A tryptophan on a helix of the target, a beta-lactamase from Enterobacterales, sits at the centre of the site this nanobody covers. In the starting design, side chains from CDR1, CDR3 and the framework surround its ring, while CDR2 lies against a nearby patch of methionine and tyrosines. All structures and binding effects described here come from a predictive model, and none was measured in a laboratory.

Target sequence: MKSSSGDLIRYLNANMGLGKVDPSWQQALNDSHKGYYHASEFTQNMMWESYPYPVTLEKLLAGNDGKVILNGVPAKAITPPQPPVQQAWYNKTGSTNGFSTYAVFIPAQKIAVVMLANKSFPNEQRVTAVYNIVQTLKK

Starting nanobody: QVQLQESGGGLVEAGGSLRLSCLGSGLTLSDNLTGWFRQAPGKEREFVASINGRLGITNYADSVKGRFTISRDNAKNTVYLQMSSLKPEDTAVYYCAGFDSSFRLVWGQGTQVTVSS

The two are predicted to dock like this:
């Protein structure tokens, strides 16, 4: 079985500069971490949503609330875009091959965690589970 | 089968404009990051511009800022590169690339852009 989790881990590693990827794409991935908008709970990057690290579970739950994800949040443009931040929790909810996903990476800590779950699994519980995993990985 | 197909390349005089298209087949460009890249003869491939198809957030290499615009039409599963104020230095094979739903990198075959002085 060619695992979508294995491909996703390689993708997260590339986002942290730890994998091997075409050098021109490495620059594009690094630039995707620029901060483009300030929302109430997070900075909107190109495709990631980021928080200064360390971050509280309360903030992560607020930023990943289903209401915020579906309806959007008023946001203030950052001009020029904020340079990529290494001490940040980058996350994204989404789907791959029909599973719900929650992907997290923290460049400064070299931590990447991905959770694949049944679509009915509550988002709050996914965020909490990954938060607890990261807490056990940090020193 | 997952495929990206570029089109719209050609010969254009300096100062002119050209619009490139990148059509996705077997992958949905709105789901992830799509980029344009270029490679001139004897040079390394370089980043040109990228777009998040869902949110429309864009990023550009310094060398093309203000002259090139990346955009998308999600209904047509297509990403565009509008090139203006073209210079001979923009002569290259232009590639689009993006990640499929399994987060594997997919490259198009390339389209030649030649800017005559």
């Amino acid at each position: 079985m060619k695992s979508s989790s294995g491909d996703l881990i390689r993708y997260l590693n590339a986002n942290m500069g730890l994998g091997k990827v075409d050098p021109s794409w490495q620059q594009a991935l690094n630039d995707s971490h620029k901060g483009y908008y300030h929302a109430s709970e997070f900075t909107q990057n190109m495709m990631w949503e980021s928080y200064p690290y360390p971050v509280t579970l309360e903030k992560l739950l607020a930023g990943n609330d289903g209401k915020v994800i579906l309806n959007g949040v008023p946001a203030k443009a950052i001009t020029p875009p904020q340079p990529p931040v290494q001490q940040a929790w980058y996350n994204k909810t989404g789907s791959t091959n029909g599973f719900s996903t929650y992907a997290v990476f923290i460049p400064a800590q070299k931590i990447a965690v991905v959770m694949l779950a049944n679509k009915s699994f509550p988002n709050e519980q996914r965020v909490t589970a990954v938060y607890n995993i990261v807490q056990t990985l940090k020193k | 089968q997952v495929q990206l197909q570029e089109s719209g390349g050609g010969l254009v005089e300096a100062g002119g404009s050209l619009r490139l298209s990148c059509l996705g087949s077997g992958l949905t460009l709105s789901d992830n990051l799509t980029g344009w890249f270029r490679q001139a003869p004897g040079k390394e491939r370089e980043f040109v511009a990228s777009i998040n198809g869902r949110l429309g957030i864009t990023n550009y290499a310094d060398s093309v800022k203000g002259r090139f615009t990346i955009s998308r039409d999600n209904a047509k599963n297509t990403v565009y590169l509008q090139m203006s104020s073209l210079k001979p230095e923009d002569t290259a094979v232009y590639y689009c690339a993006g990640f499929d739903s399994s987060f594997r990198l997919v490259w198009g075959q390339g389209t030649q852009v030649t800017v005559s002085s």

Residues are numbered sequentially along each chain, not by an antibody scheme. Each round modifies the incumbent, the best design so far, and is judged against it.

Round 1 makes the replacement A97->G at the base of CDR3, where the alanine rests against that tryptophan, target W25. The variant is predicted to bind more tightly and becomes the incumbent. Glycine only grazes W25, and binder L55 gains a contact with target Q44. Removing a methyl group may let the nanobody settle more comfortably around the large ring.

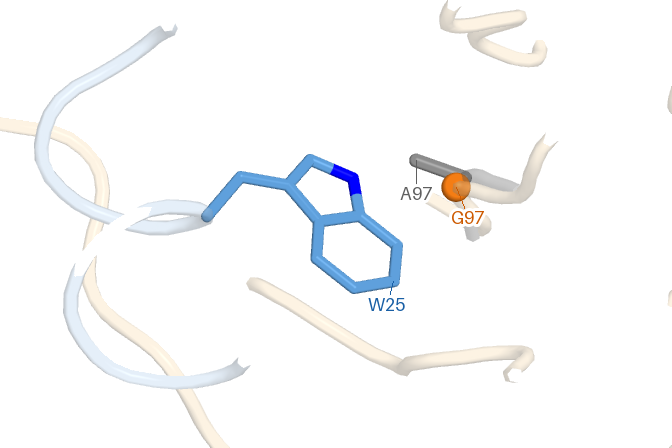
A97->G beside target W25, with the old side chain in gray, the new one in orange and target residues in blue. Each close-up shows one of several predicted models, with close polar atoms joined by dashes; some don't hold up in repeat predictions, and the text doesn't count them.

Round 2 tries G97->Y at the same position, where glycine now makes only glancing contact with target W25. The replacement is predicted to be very harmful, so G97 stays. No reliable binding pose emerges, and a likely explanation is that a tyrosine ring cannot fit so close to the tryptophan.

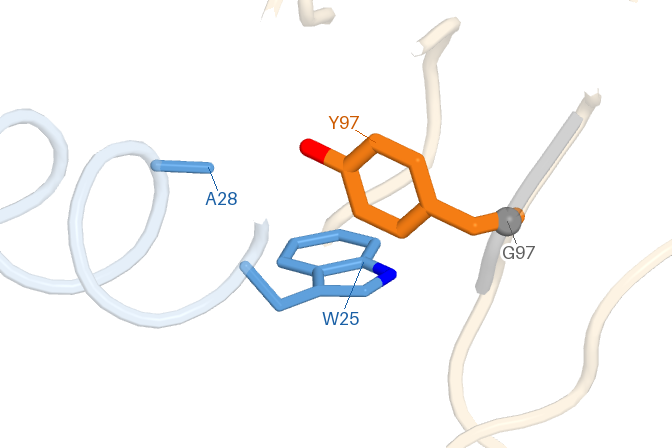
G97->Y laid onto the incumbent's pose, with target W25 and A28.

Round 3 moves to CDR2 with S50->N, replacing a serine that scarcely reaches target M46. This variant is predicted to bind more weakly and is set aside. The asparagine does lie against M46, but binder N59 loses its packing against target D31. A polar amide may be a poor partner for methionine, or it may disturb its neighbours.

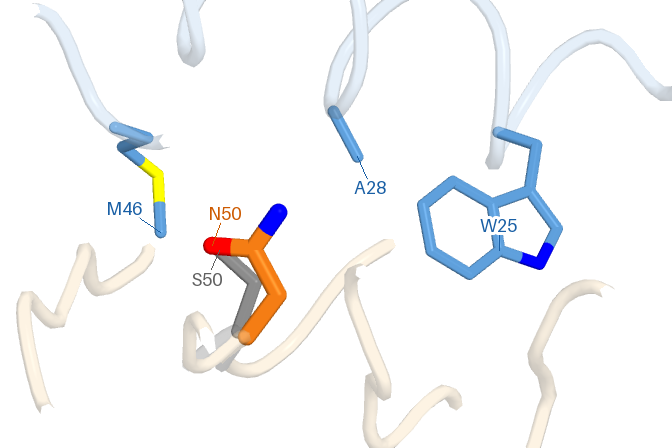
S50->N with target W25, A28 and M46.

Round 4 tests L105->E in CDR3, where the leucine leans on target W25. The change is predicted to be helpful and is carried forward. Glutamate keeps the W25 contact, adds one with target V21 and hydrogen-bonds to the backbone of target D22, while binder R45 gains a salt bridge to D22. Its methylene groups probably do part of leucine's job, leaving the carboxylate free for polar bonding.

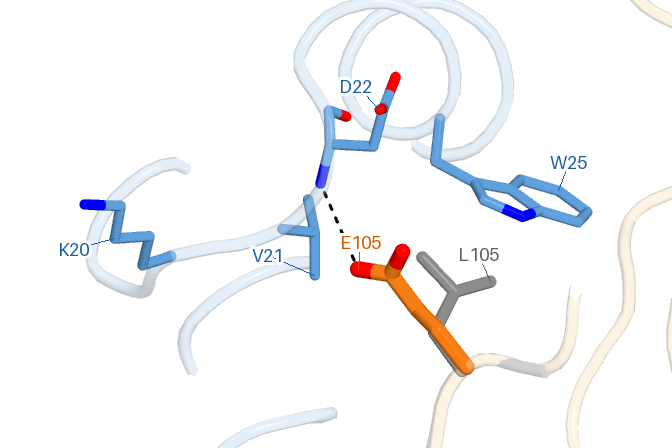
L105->E with target K20, V21, D22 and W25.

Round 5 combines G35->L in CDR1 with F99->P in CDR3. The glycine lightly brushes target W25, and the phenylalanine contacts target Y11, W25 and L29. The pair is predicted to bind far more weakly, and neither replacement is kept. Binder L35 reaches target W25 and A28, but the proline retains only W25. Binder L33 also loses target W25, binder N59 loses target M46, and the R45 salt bridge disappears. The missing aromatic ring, a constrained backbone or crowding at position 35 could each be responsible.

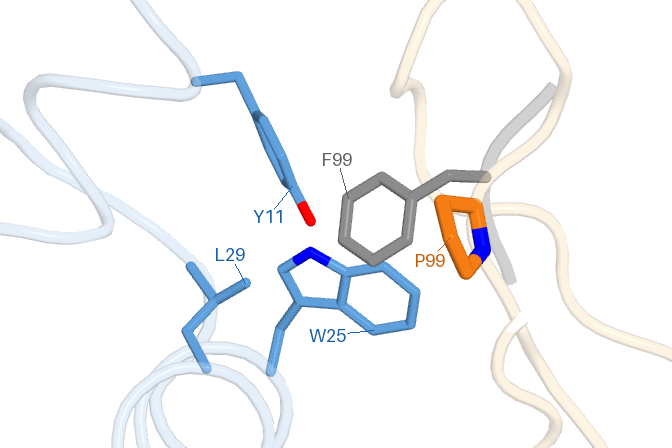
F99->P with target Y11, W25 and L29.

Round 6 introduces N59->H in CDR2. The asparagine hydrogen-bonds to target D31 and K34 and touches target M46. Binding is predicted to be much weaker, so the incumbent stands. Histidine keeps the bond to D31 and lies against D31 and M46, but the bond to K34 is gone. Its ring may fit this polar spot less well than an amide, although that modest contact change hardly explains so large an effect.

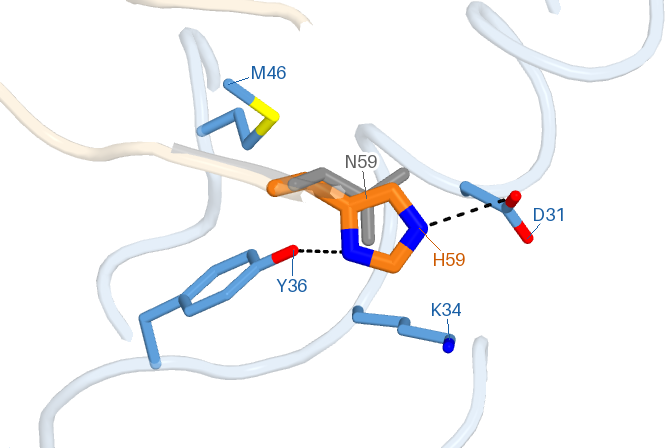
N59->H with target D31, K34, Y36 and M46.

Round 7 makes G98->D in CDR3, at another glycine on the fringe of target W25. This is predicted to be severely harmful and is dropped. The variant has no dependable pose from which to read contacts. The position may lack room for a charged side chain, or the loop may need glycine's backbone freedom.

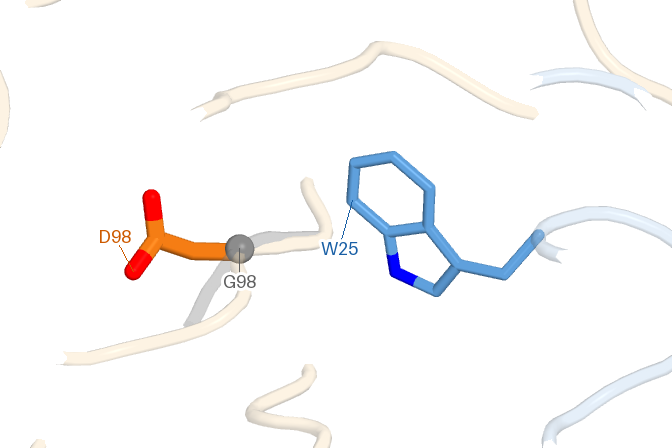
G98->D laid onto the incumbent's pose, with target W25.

Round 8 pairs N52->A in CDR2 with F103->W in CDR3. The asparagine touches target M46 and hydrogen-bonds to its backbone, while the phenylalanine sits against target L8 and Y11. The variant is predicted to bind more tightly, and both replacements enter the incumbent.

Alanine gives up the hydrogen bond but contacts target M46 and M47. The new tryptophan keeps target L8 and Y11 and extends to L12 and A103. Elsewhere, binder L33 gains target A28 and L29, and the backbone of binder D31 bonds to target K92, though binder L55 and N59 lose contacts. Both new side chains plausibly suit their nonpolar surroundings, but their contributions cannot be separated.

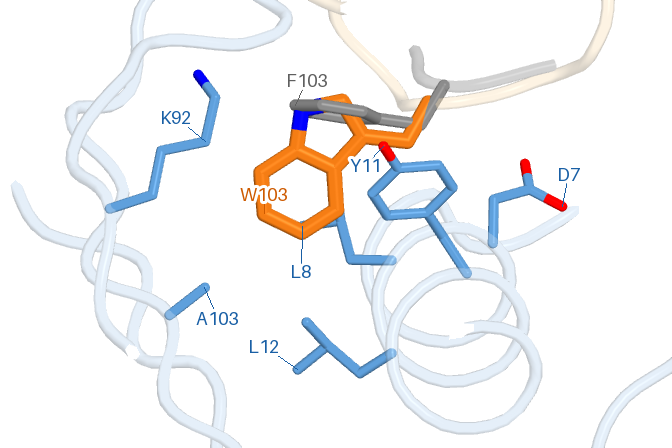
F103->W with target D7, L8, Y11, L12, K92 and A103.

Round 9 tries G35->R, changing only the CDR1 glycine that skims target W25. The result is predicted to bind far more weakly, and G35 remains. Arginine finds no stable partner on the target, and the pose shifts. New contacts appear, including a salt bridge from binder D31 to target K92, but binder N32 loses its bond to target Y11 and binder L33 leaves target W25 and A28. The long, charged side chain probably cannot be housed in the original arrangement.

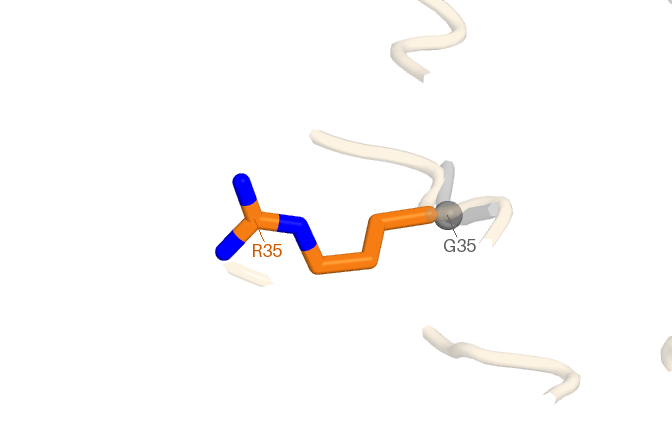
G35->R with the incumbent laid onto the variant's pose and no target residue near enough to draw.

Round 10 joins I57->V in CDR2 with S102->N in CDR3. The isoleucine nestles among target Y36, Y37 and M46, and the serine hydrogen-bonds to target T96. Together the replacements are predicted to be very harmful, and both are discarded. Valine keeps the same partners, whereas asparagine makes no lasting contact. Despite some gains elsewhere, the bonds from binder S101 to target T96 and from binder N59 to target Y36 also vanish. Disruption around T96 is a plausible cause, but the smaller valine may contribute too.

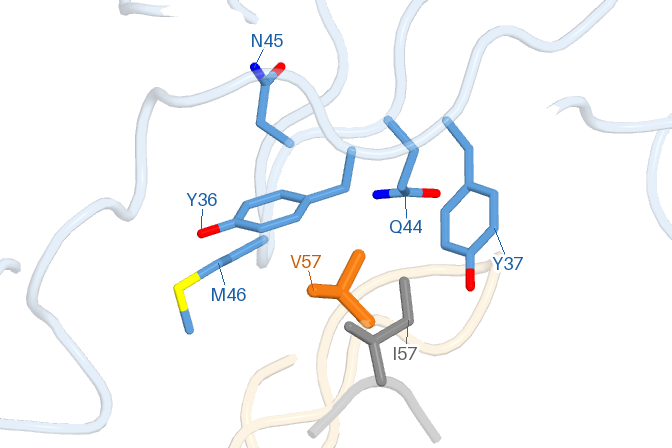
I57->V with target Y36, Y37, Q44, N45 and M46.

Round 11 tests A52->K, where the alanine lies against target M46 and M47. The variant is predicted to bind much more weakly, so alanine is retained. No trustworthy pose is found. Lysine is presumably too long and too charged for a close fit against these methionines.

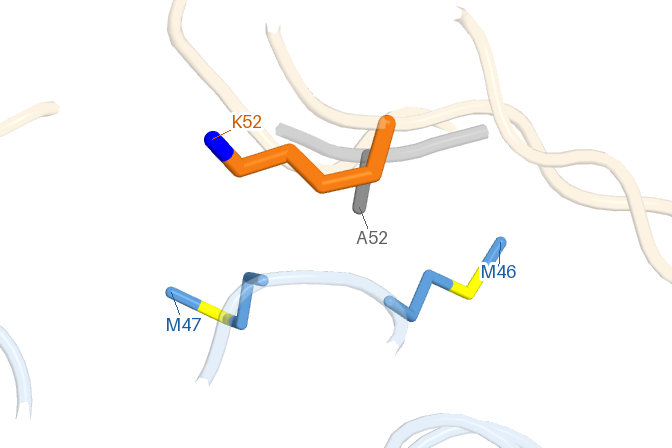
A52->K with target M46 and M47.

Round 12 makes G97->R, revisiting the CDR3 glycine that just reaches target W25. The replacement is predicted to be highly harmful and is not adopted. For all its length, arginine still only grazes W25. Much as in round 9, contacts form elsewhere while binder N32 loses its bond to target Y11, and binder L33 here loses target A28 and L29. Taken with the alanine and tyrosine results, this suggests that position 97 has very little room.

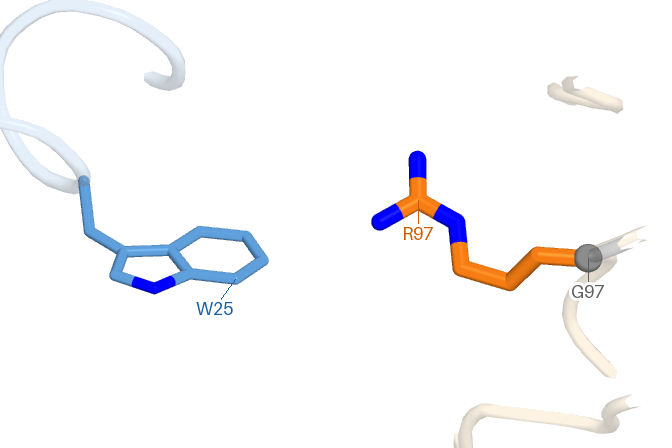
G97->R beside target W25, with the incumbent laid onto the variant's pose.

Round 13 introduces S50->M, at a serine now in faint contact with target A28 and M46. The change is predicted to be harmless but brings no clear gain, and the incumbent keeps serine. Methionine contacts target A28, D31, S32 and M46. Among other rearrangements, however, binder L33 loses target A28 and L29, and binder A52 loses target M47, so gains and losses may cancel. Since methionine is tolerated, size alone is unlikely to explain the earlier asparagine result.

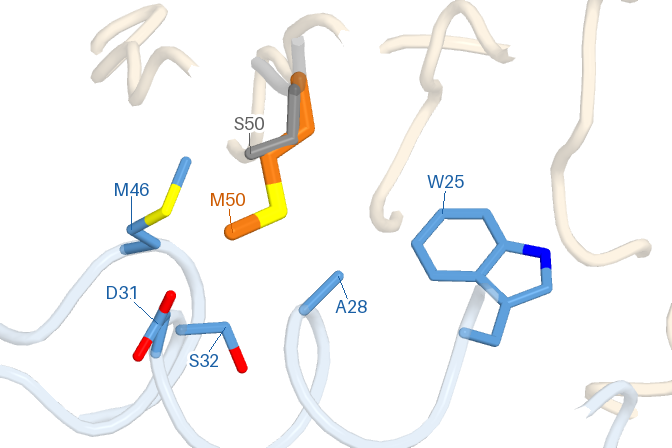
S50->M with target W25, A28, D31, S32 and M46.

Round 14 tries R104->N in CDR3, where the arginine lies against target D7 and forms a salt bridge with it. The variant is predicted to bind about as tightly, leaving the incumbent in place. Asparagine still touches D7 and hydrogen-bonds to target R10. That bond may offset the lost salt bridge, or the bridge may contribute little, as is common for ion pairs exposed to water.

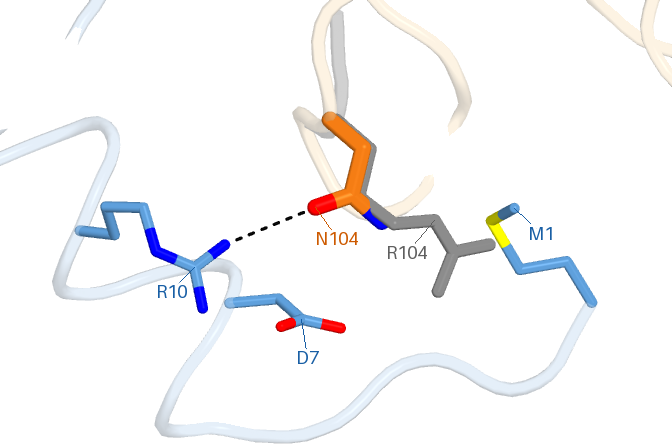
R104->N with target M1, D7 and R10.

Round 15 applies N59->H to the present incumbent, in which the asparagine touches target D31 and hydrogen-bonds to target Y36. Again the variant is predicted to bind far more weakly and is rejected. Histidine bonds to target D31 and contacts K34 and M46, but the Y36 bond is absent, and binder W103 loses target L12. The same outcome in two backgrounds suggests that the compact amide fits here better than the ring.

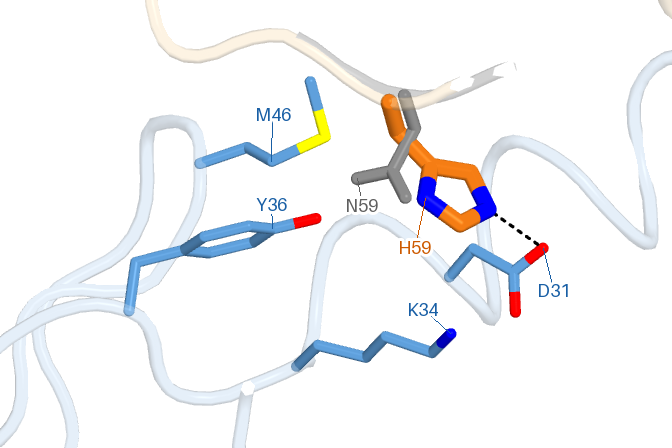
N59->H with target D31, K34, Y36 and M46.

The best design overall is the incumbent from round 8, carrying N52->A, A97->G, F103->W and L105->E. It is predicted to bind far more tightly than the starting nanobody, and its interface is modelled with confidence.

Final nanobody: QVQLQESGGGLVEAGGSLRLSCLGSGLTLSDNLTGWFRQAPGKEREFVASIAGRLGITNYADSVKGRFTISRDNAKNTVYLQMSSLKPEDTAVYYCGGFDSSWREVWGQGTQVTVSS

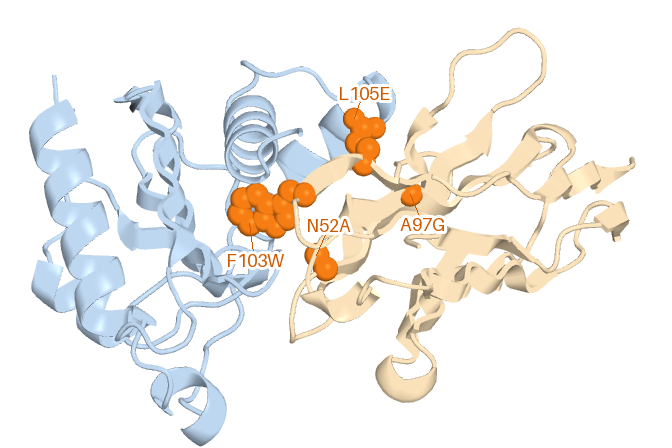
The whole final complex, with the target in pale blue, the binder in pale orange and the side chains that differ from the start as orange spheres.

Against this target, the predictions favor a binder that surrounds target W25 with nonpolar side chains, here L33, F37, F99 and W107, while leaving room with glycines at positions 35, 97 and 98. At the edge of that cluster, glutamate at binder position 105 combines packing with a bond to the target backbone. Alanine at 52, against target M46 and M47, and tryptophan at 103, against the target helix bearing L8, Y11 and L12, are favored as a pair. The predictions also support keeping binder N59, and keeping I57 and S102 together, facing the target's tyrosines and T96 respectively.

Binder positions 50 and 104 allow some freedom, accepting methionine and asparagine respectively. The replacements to avoid, according to the predictions, are bulky or charged residues at the glycines around target W25, lysine at 52, histidine at 59 and asparagine at 50. Proline at 99 is also suspect, though it appears only alongside another replacement.